An exposed surface built largely from β-strands poses a chemical problem: a binder must cover nonpolar side chains while supplying partners for the polar groups it takes away from water. Here a nanobody faces such a surface on an SH3 domain-containing protein from Streptomyces. All structures and binding outcomes below are computed, not measured.

Target sequence: MTKRSRPAAAAGLALGAALSLLGTAGTAEAAPAGTNGHATTVQAHSNLRDAPRTNSRIWGTTTKVTEAGVECYTRGQRVTAGGYTTDVWYLGTVIDYDIGHIYNNVWMWGGNVNVGADPAPGIPAC

Starting nanobody: QVQLQESGGGLVQAGGSLRLSCAASGRTSSLNVMGWFRQAPGKEREFVAAVHLSFGFTYYADSVKGRFTISRDNAKNTVFLQMNSLKPEDTAVYYCAGLDPRITGLSLEDYLYWGKGTQVTVSS

Co-folded model of the target and the binder:
Amino acid sequence: MTKRSRPAAAAGLALGAALSLLGTAGTAEAAPAGTNGHATTVQAHSNLRDAPRTNSRIWGTTTKVTEAGVECYTRGQRVTAGGYTTDVWYLGTVIDYDIGHIYNNVWMWGGNVNVGADPAPGIPAC
Amino acid sequence: QVQLQESGGGLVQAGGSLRLSCAASGRTSSLNVMGWFRQAPGKEREFVAAVHLSFGFTYYADSVKGRFTISRDNAKNTVFLQMNSLKPEDTAVYYCAGLDPRITGLSLEDYLYWGKGTQVTVSS
């Protein structure tokens, strides 16, 4: 169950500290049904990366609010987007059913992960 | 090496129910998602349902939503597919499949471990 009420505007940007408006989809309100433990969602237009920094490989980019399972967090690059700043990044799994992809072991910037606080209570440090 | 063994297939009349089981053995720490696929004669293998073993997320093909339920028993390393309101078009060989957590960017059809399949036949 997500505890975050952060707006859906916070997308990871490939060009660094660019405009926060790219990730504003307005569809970020639904938590996944049947979630357990650290189950949550990640915002639309979020980059799924191989490291907790914006200068890293992108495995894929979400097109809508997408189910995510979070295993742990770390403090990585501090990023500001959509009026929100955090250096917390989550490692987890994203399943994009619409395109039939599963992204294991991907890093997600905390501003894009709907877990309430960064770091979220109950999610361990890696 | 992971081994997957299906059971519970059989012949059932339309409108009936079956429950499939898939037991995983061997190096089961190599699995983070388990699921079911099916293949009818002359058709491509298609996704049916999956469950994430750590987080409990479930996913269903549109053709089975509301009729099939996937679940798991982690203590027994076993995944179940409860199939209700069966239709003749559900007739297929059902395969259990498993996904390795270290593989990034895979489609839901790129599972690494497969069972041998169990036949489900739904008569009208």

Numbering is sequential along each chain, rather than by an antibody scheme.

## Round 1: Y59W

The binder bearing Y59W is predicted to stick far better than the starting design. In CDR2, Tyr59 rests against target Ile95 and Tyr97. In a shifted pose, tryptophan covers target Glu67, Thr93 and Ile95 and hydrogen-bonds to the Glu67 backbone. The indole probably suits these strands by combining a broad face with a donor. The replacement is kept.

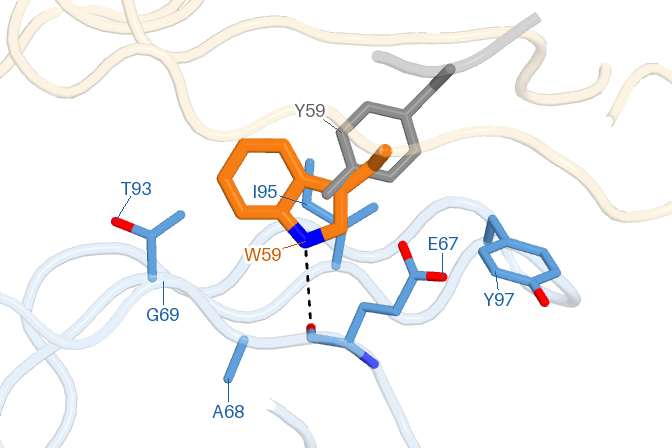
Y59W, with the old side chain gray, the new orange, and target residues including Glu67, Thr93 and Ile95 blue. Throughout, dashed lines are the polar contacts of just the one model drawn; the discussion ignores those that don't recur across predictions.

## Round 2: F57T/T104S

For F57T/T104S, predicted affinity rises relative to the best design so far. Binder Phe57 spans target residues 37–39, Gly69 and Val70, whereas the smaller threonine follows Glu67, Ala68 and Gly69. In CDR3, Ser104 trades threonine's packing against target Trp59 and Asn105 for a hydrogen bond to Asn105. Either change could explain the gain, and both are kept.

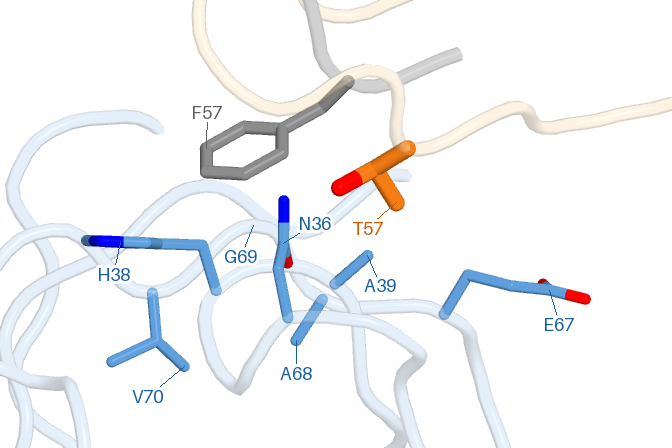
F57T beside target His38, Glu67, Ala68 and Gly69.

## Round 3: F55L/T58Y

Judged against the best design so far, the F55L/T58Y variant's modelled hold is firmer. Binder Leu55 retains phenylalanine's contacts with target His38, Gly69, Val70 and Glu71, and its backbone gains a hydrogen bond to target Asn36, so this patch apparently needs no aromatic ring. Binder position 58 only grazes target Glu67, before and after. Both replacements carry forward, their separate contributions unknown.

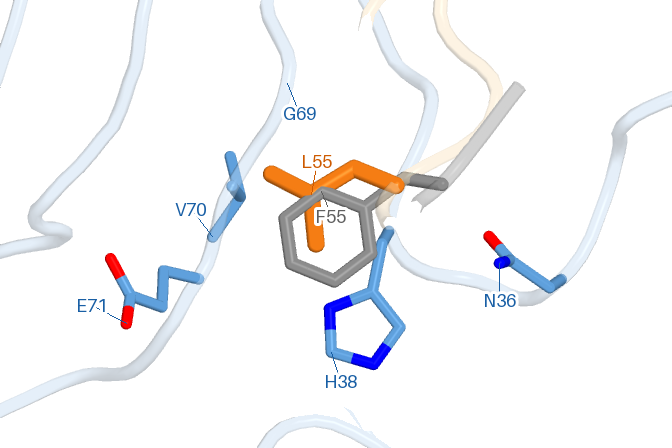
F55L, with the old binder laid onto the new pose, near target Asn36, His38 and Glu71.

## Round 4: V33A/I103M

With V33A/I103M, predicted binding gets far worse. Shortening Val33 in CDR1 removes its marginal contact with target Thr93 and Ile95, while binder residue 103 keeps its backbone bonds to target Asn104 and Asn105. These contacts do not explain so large a loss, and the pair is dropped.

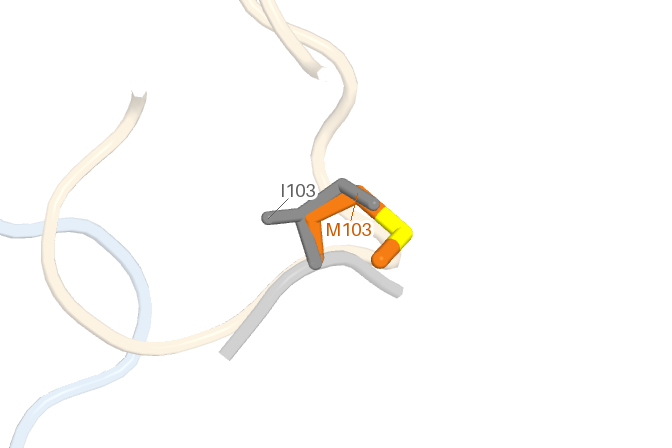
I103M, with no target residue close enough to draw.

## Round 5: W59R/G105Q

W59R/G105Q is computed to be highly unfavorable for binding, and no reliable pose emerges. Arginine replaces the indole that covers target Thr93 and Ile95, and glutamine replaces a glycine whose backbone pairs with target Asn104. Either might disrupt the fit, and neither is kept.

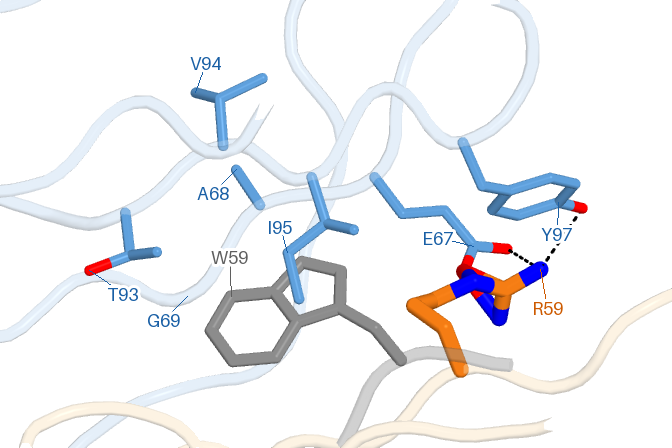
W59R with target Glu67, Thr93 and Ile95.

## Round 6: Y58T/L112Y

For Y58T/L112Y, the expected strength of binding shrinks. Binder Tyr112 keeps leucine's contact with target Ile102 and adds a hydrogen bond to the target Gly100 backbone. Binder position 58 stays peripheral, but neighboring Thr57 leaves target Glu67 and Ala68, and binder His52 leaves target Thr93. The lost packing may outweigh the new bond, and the pair is discarded.

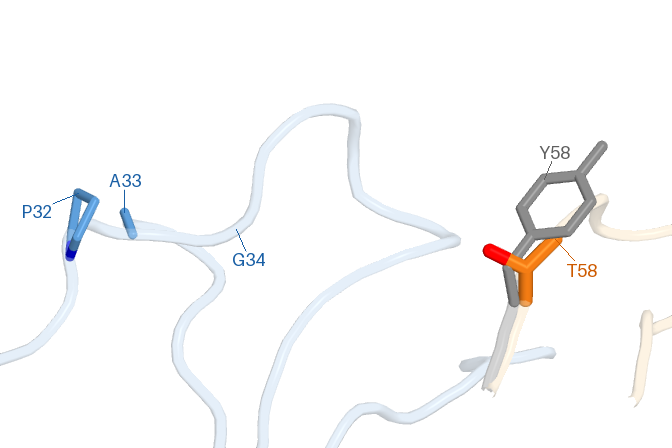
Y58T near target Pro32, Ala33 and Gly34.

## Round 7: R102K/G105A

The binder bearing R102K/G105A is predicted to stick far worse than the best design so far. Binder position 102 only brushes target Asn105 either way. Binder Ala105 keeps glycine's backbone pairing and reaches target Trp59, but binder Ile103 loses its bond to target Asn105. The added methyl may disturb the loop, although the lysine cannot be excluded.

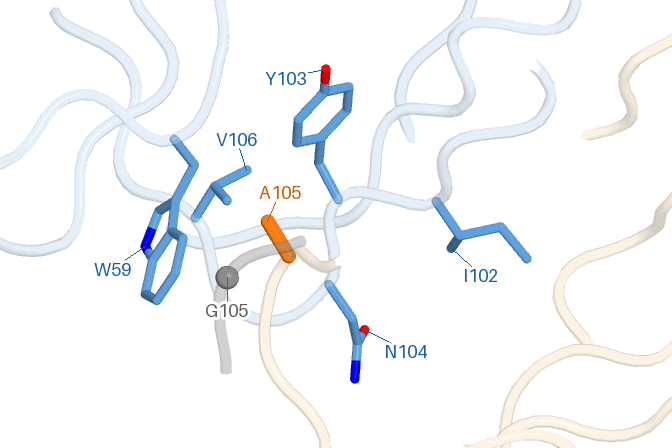
G105A near target Trp59, Tyr103 and Asn104.

## Round 8: Y58W/G105Y

For Y58W/G105Y, computed affinity falls steeply. In a shifted pose, the formerly peripheral binder residue 58 meets target Ala14, Leu15 and Gly16. Binder Tyr105 leans on target Trp59 but loses glycine's backbone bond, and binder Leu55 leaves target His38 and Gly69. The rings seem to find new contacts at the expense of established ones.

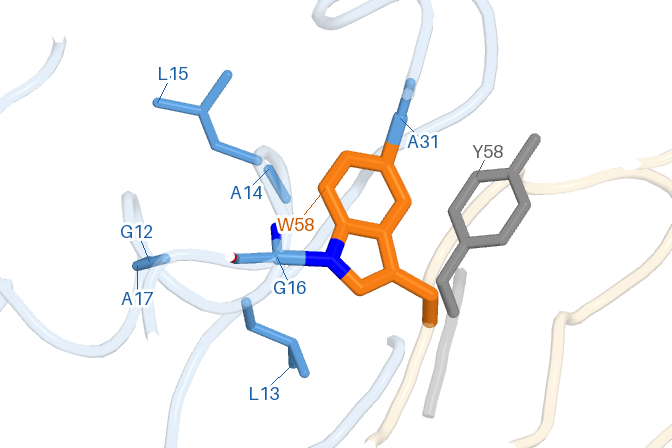
Y58W near target Ala14, Leu15 and Gly16.

## Round 9: S104H

Against the best design so far, the S104H variant's predicted hold is far looser. Serine hydrogen-bonds to target Asn105, whereas histidine contacts target Trp59 and Asn105 and bonds to the backbone of Asn104 and Asn105. The pose moves, however, and binder His52, Leu55 and Thr57 each lose a contact. Accommodating imidazole in CDR3 probably costs packing in CDR2.

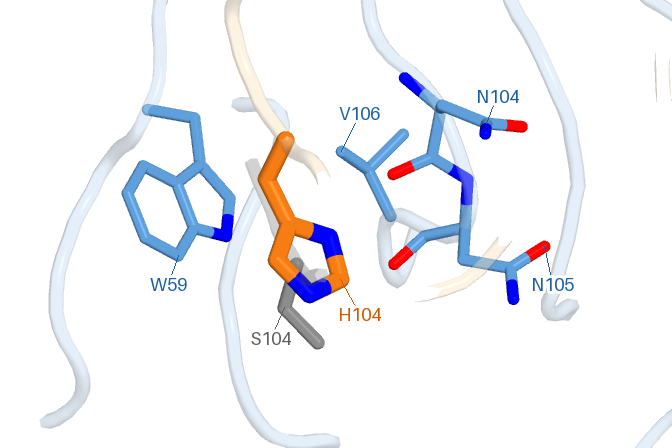
S104H beside target Trp59, Asn104 and Asn105.

## Round 10: H52F/S107R

With H52F/S107R, modelled binding gets much worse. Beforehand, binder His52 rests on target Thr93, and binder Ser107 both touches target Ile102 and pairs with its backbone. Larger residues might crowd these sites, but the variant yields no dependable pose to support that explanation.

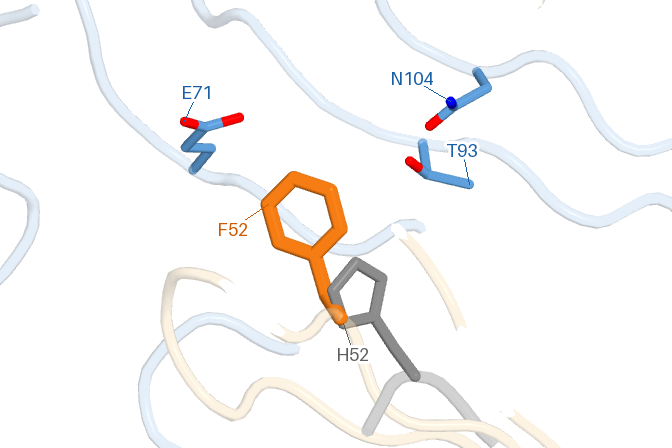
H52F with target Glu71, Thr93 and Asn104.

## Round 11: T57A/G105Q

T57A/G105Q is predicted to be unfavorable for binding. Alanine gives up most of threonine's packing along target residues 67–69. In a shifted pose, binder Gln105 reaches target Trp59 and Tyr103 and bonds to the Asn104 backbone, in place of glycine's main-chain pairing. These additions apparently fail to offset the losses.

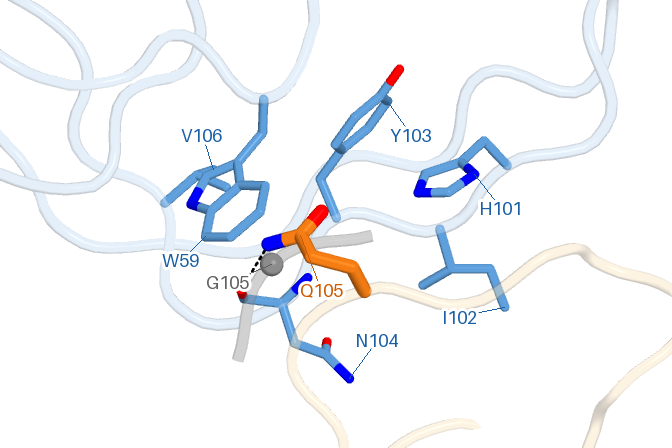
G105Q near target Trp59, Tyr103 and Asn104.

## Round 12: L55A/L112I

For L55A/L112I, computed binding strength shrinks sharply. Binder Ala55 gains a backbone bond with target Ala39 but loses Asn36, Val70 and Glu71. Binder Ile112 scarcely reaches target Ile102, against which leucine packs. Reduced nonpolar coverage at either site could be responsible.

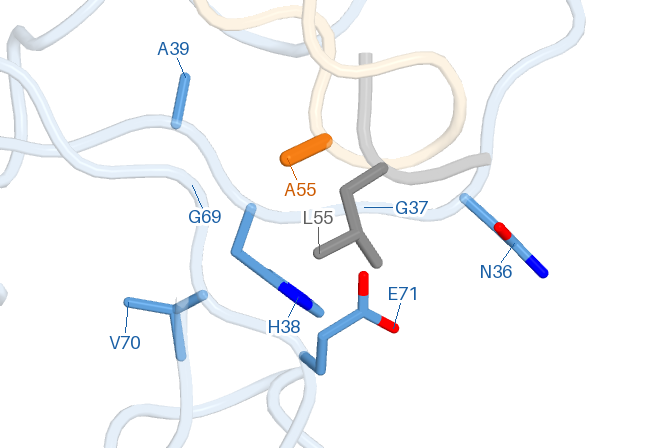
L55A beside target His38, Ala39, Val70 and Glu71.

## Round 13: W59Y

The binder bearing W59Y is expected to stick far worse than the best design so far. Tyrosine hydrogen-bonds to the backbone of target Gly69 and Thr93, but lacks tryptophan's bond to Glu67 and its packing against Thr93. Binder Thr57 also leaves target Glu67 and Ala68. This lone reversal suggests that the indole's fit matters more than additional hydrogen bonding.

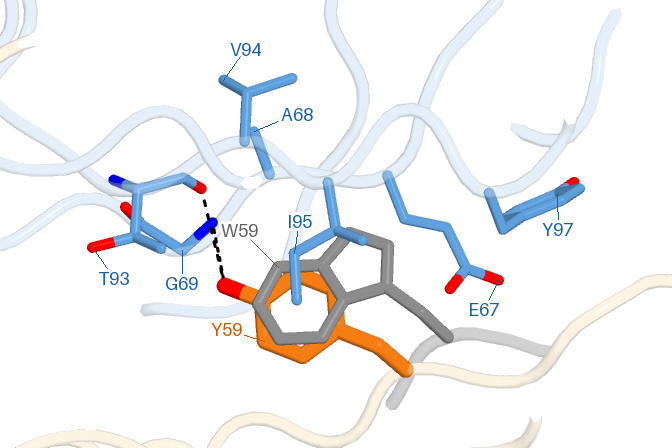
W59Y beside target Glu67, Gly69, Thr93 and Ile95.

## Round 14: L55P

For L55P, predicted affinity falls a long way. Proline retains target His38 and Gly69 but loses leucine's contacts with Val70 and Glu71 and the backbone bond to Asn36. Its short reach, constrained backbone and missing amide hydrogen are all plausible causes.

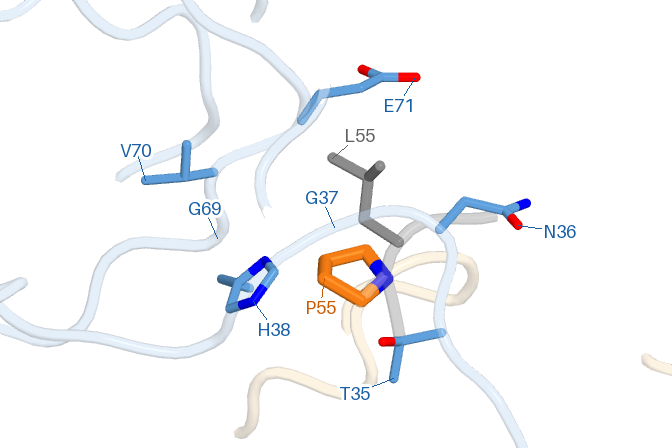
L55P near target Asn36, His38 and Gly69.

## Round 15: W59Y/S104T

Compared with the best design so far, W59Y/S104T has a much looser modelled hold. The pose shifts, and binder Tyr59 again lacks the bond to target Glu67. Binder Thr104 touches target Trp59 and Asn105 without serine's hydrogen bond. Since W59Y alone fares very poorly, threonine's share is unclear.

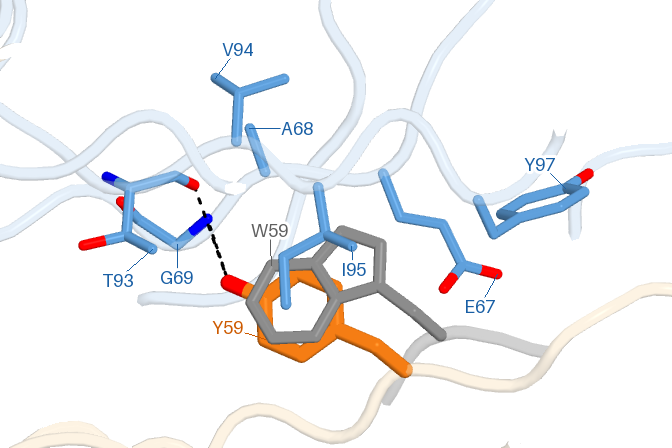
W59Y near target Glu67, Thr93 and Ile95.

## Round 16: L106M/L112F

With L106M/L112F, predicted binding gets far worse. Like the leucines they replace, binder Met106 contacts target His101 and Tyr103, and binder Phe112 contacts target Ile102. Elsewhere, binder Lys65 and Ile103 lose hydrogen bonds to target Tyr97 and Asn105, respectively. The cost may be indirect, as the local contacts do not account for it.

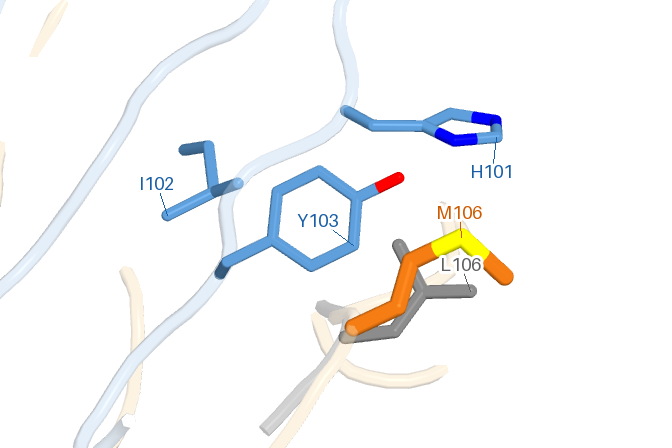
L106M beside target His101, Ile102 and Tyr103.

## What the predictions favor

The best design overall comes from round 3. It carries F55L/F57T/T58Y/Y59W/T104S and is predicted to bind far better than the start, with a confidently modelled interface.

Final sequence: QVQLQESGGGLVQAGGSLRLSCAASGRTSSLNVMGWFRQAPGKEREFVAAVHLSLGTYWYADSVKGRFTISRDNAKNTVFLQMNSLKPEDTAVYYCAGLDPRISGLSLEDYLYWGKGTQVTVSS

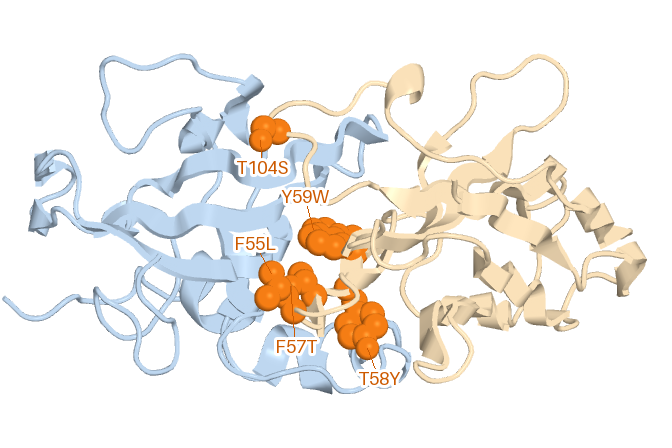
The final complex, with the target pale blue, the binder pale orange, and side chains that differ from the start as orange spheres.

In CDR2, the predictions most clearly favor tryptophan at 59, covering target Thr93 and Ile95 and bonding to the Glu67 backbone. They also favor leucine at 55, long enough to reach target Val70 and Glu71. Binder Thr57 and Tyr58 are supported only by paired replacements.

In CDR3, they favor a backbone that hydrogen-bonds along target Ile102, Asn104 and Asn105, with a small, polar serine at binder position 104. Glycine at 105 and nonpolar leucines at 106 and 112 also appear preferable, although none is tested alone.

They argue against proline at binder position 55, tyrosine at 59 and histidine at 104, and more generally against gaining a local contact at the cost of packing elsewhere.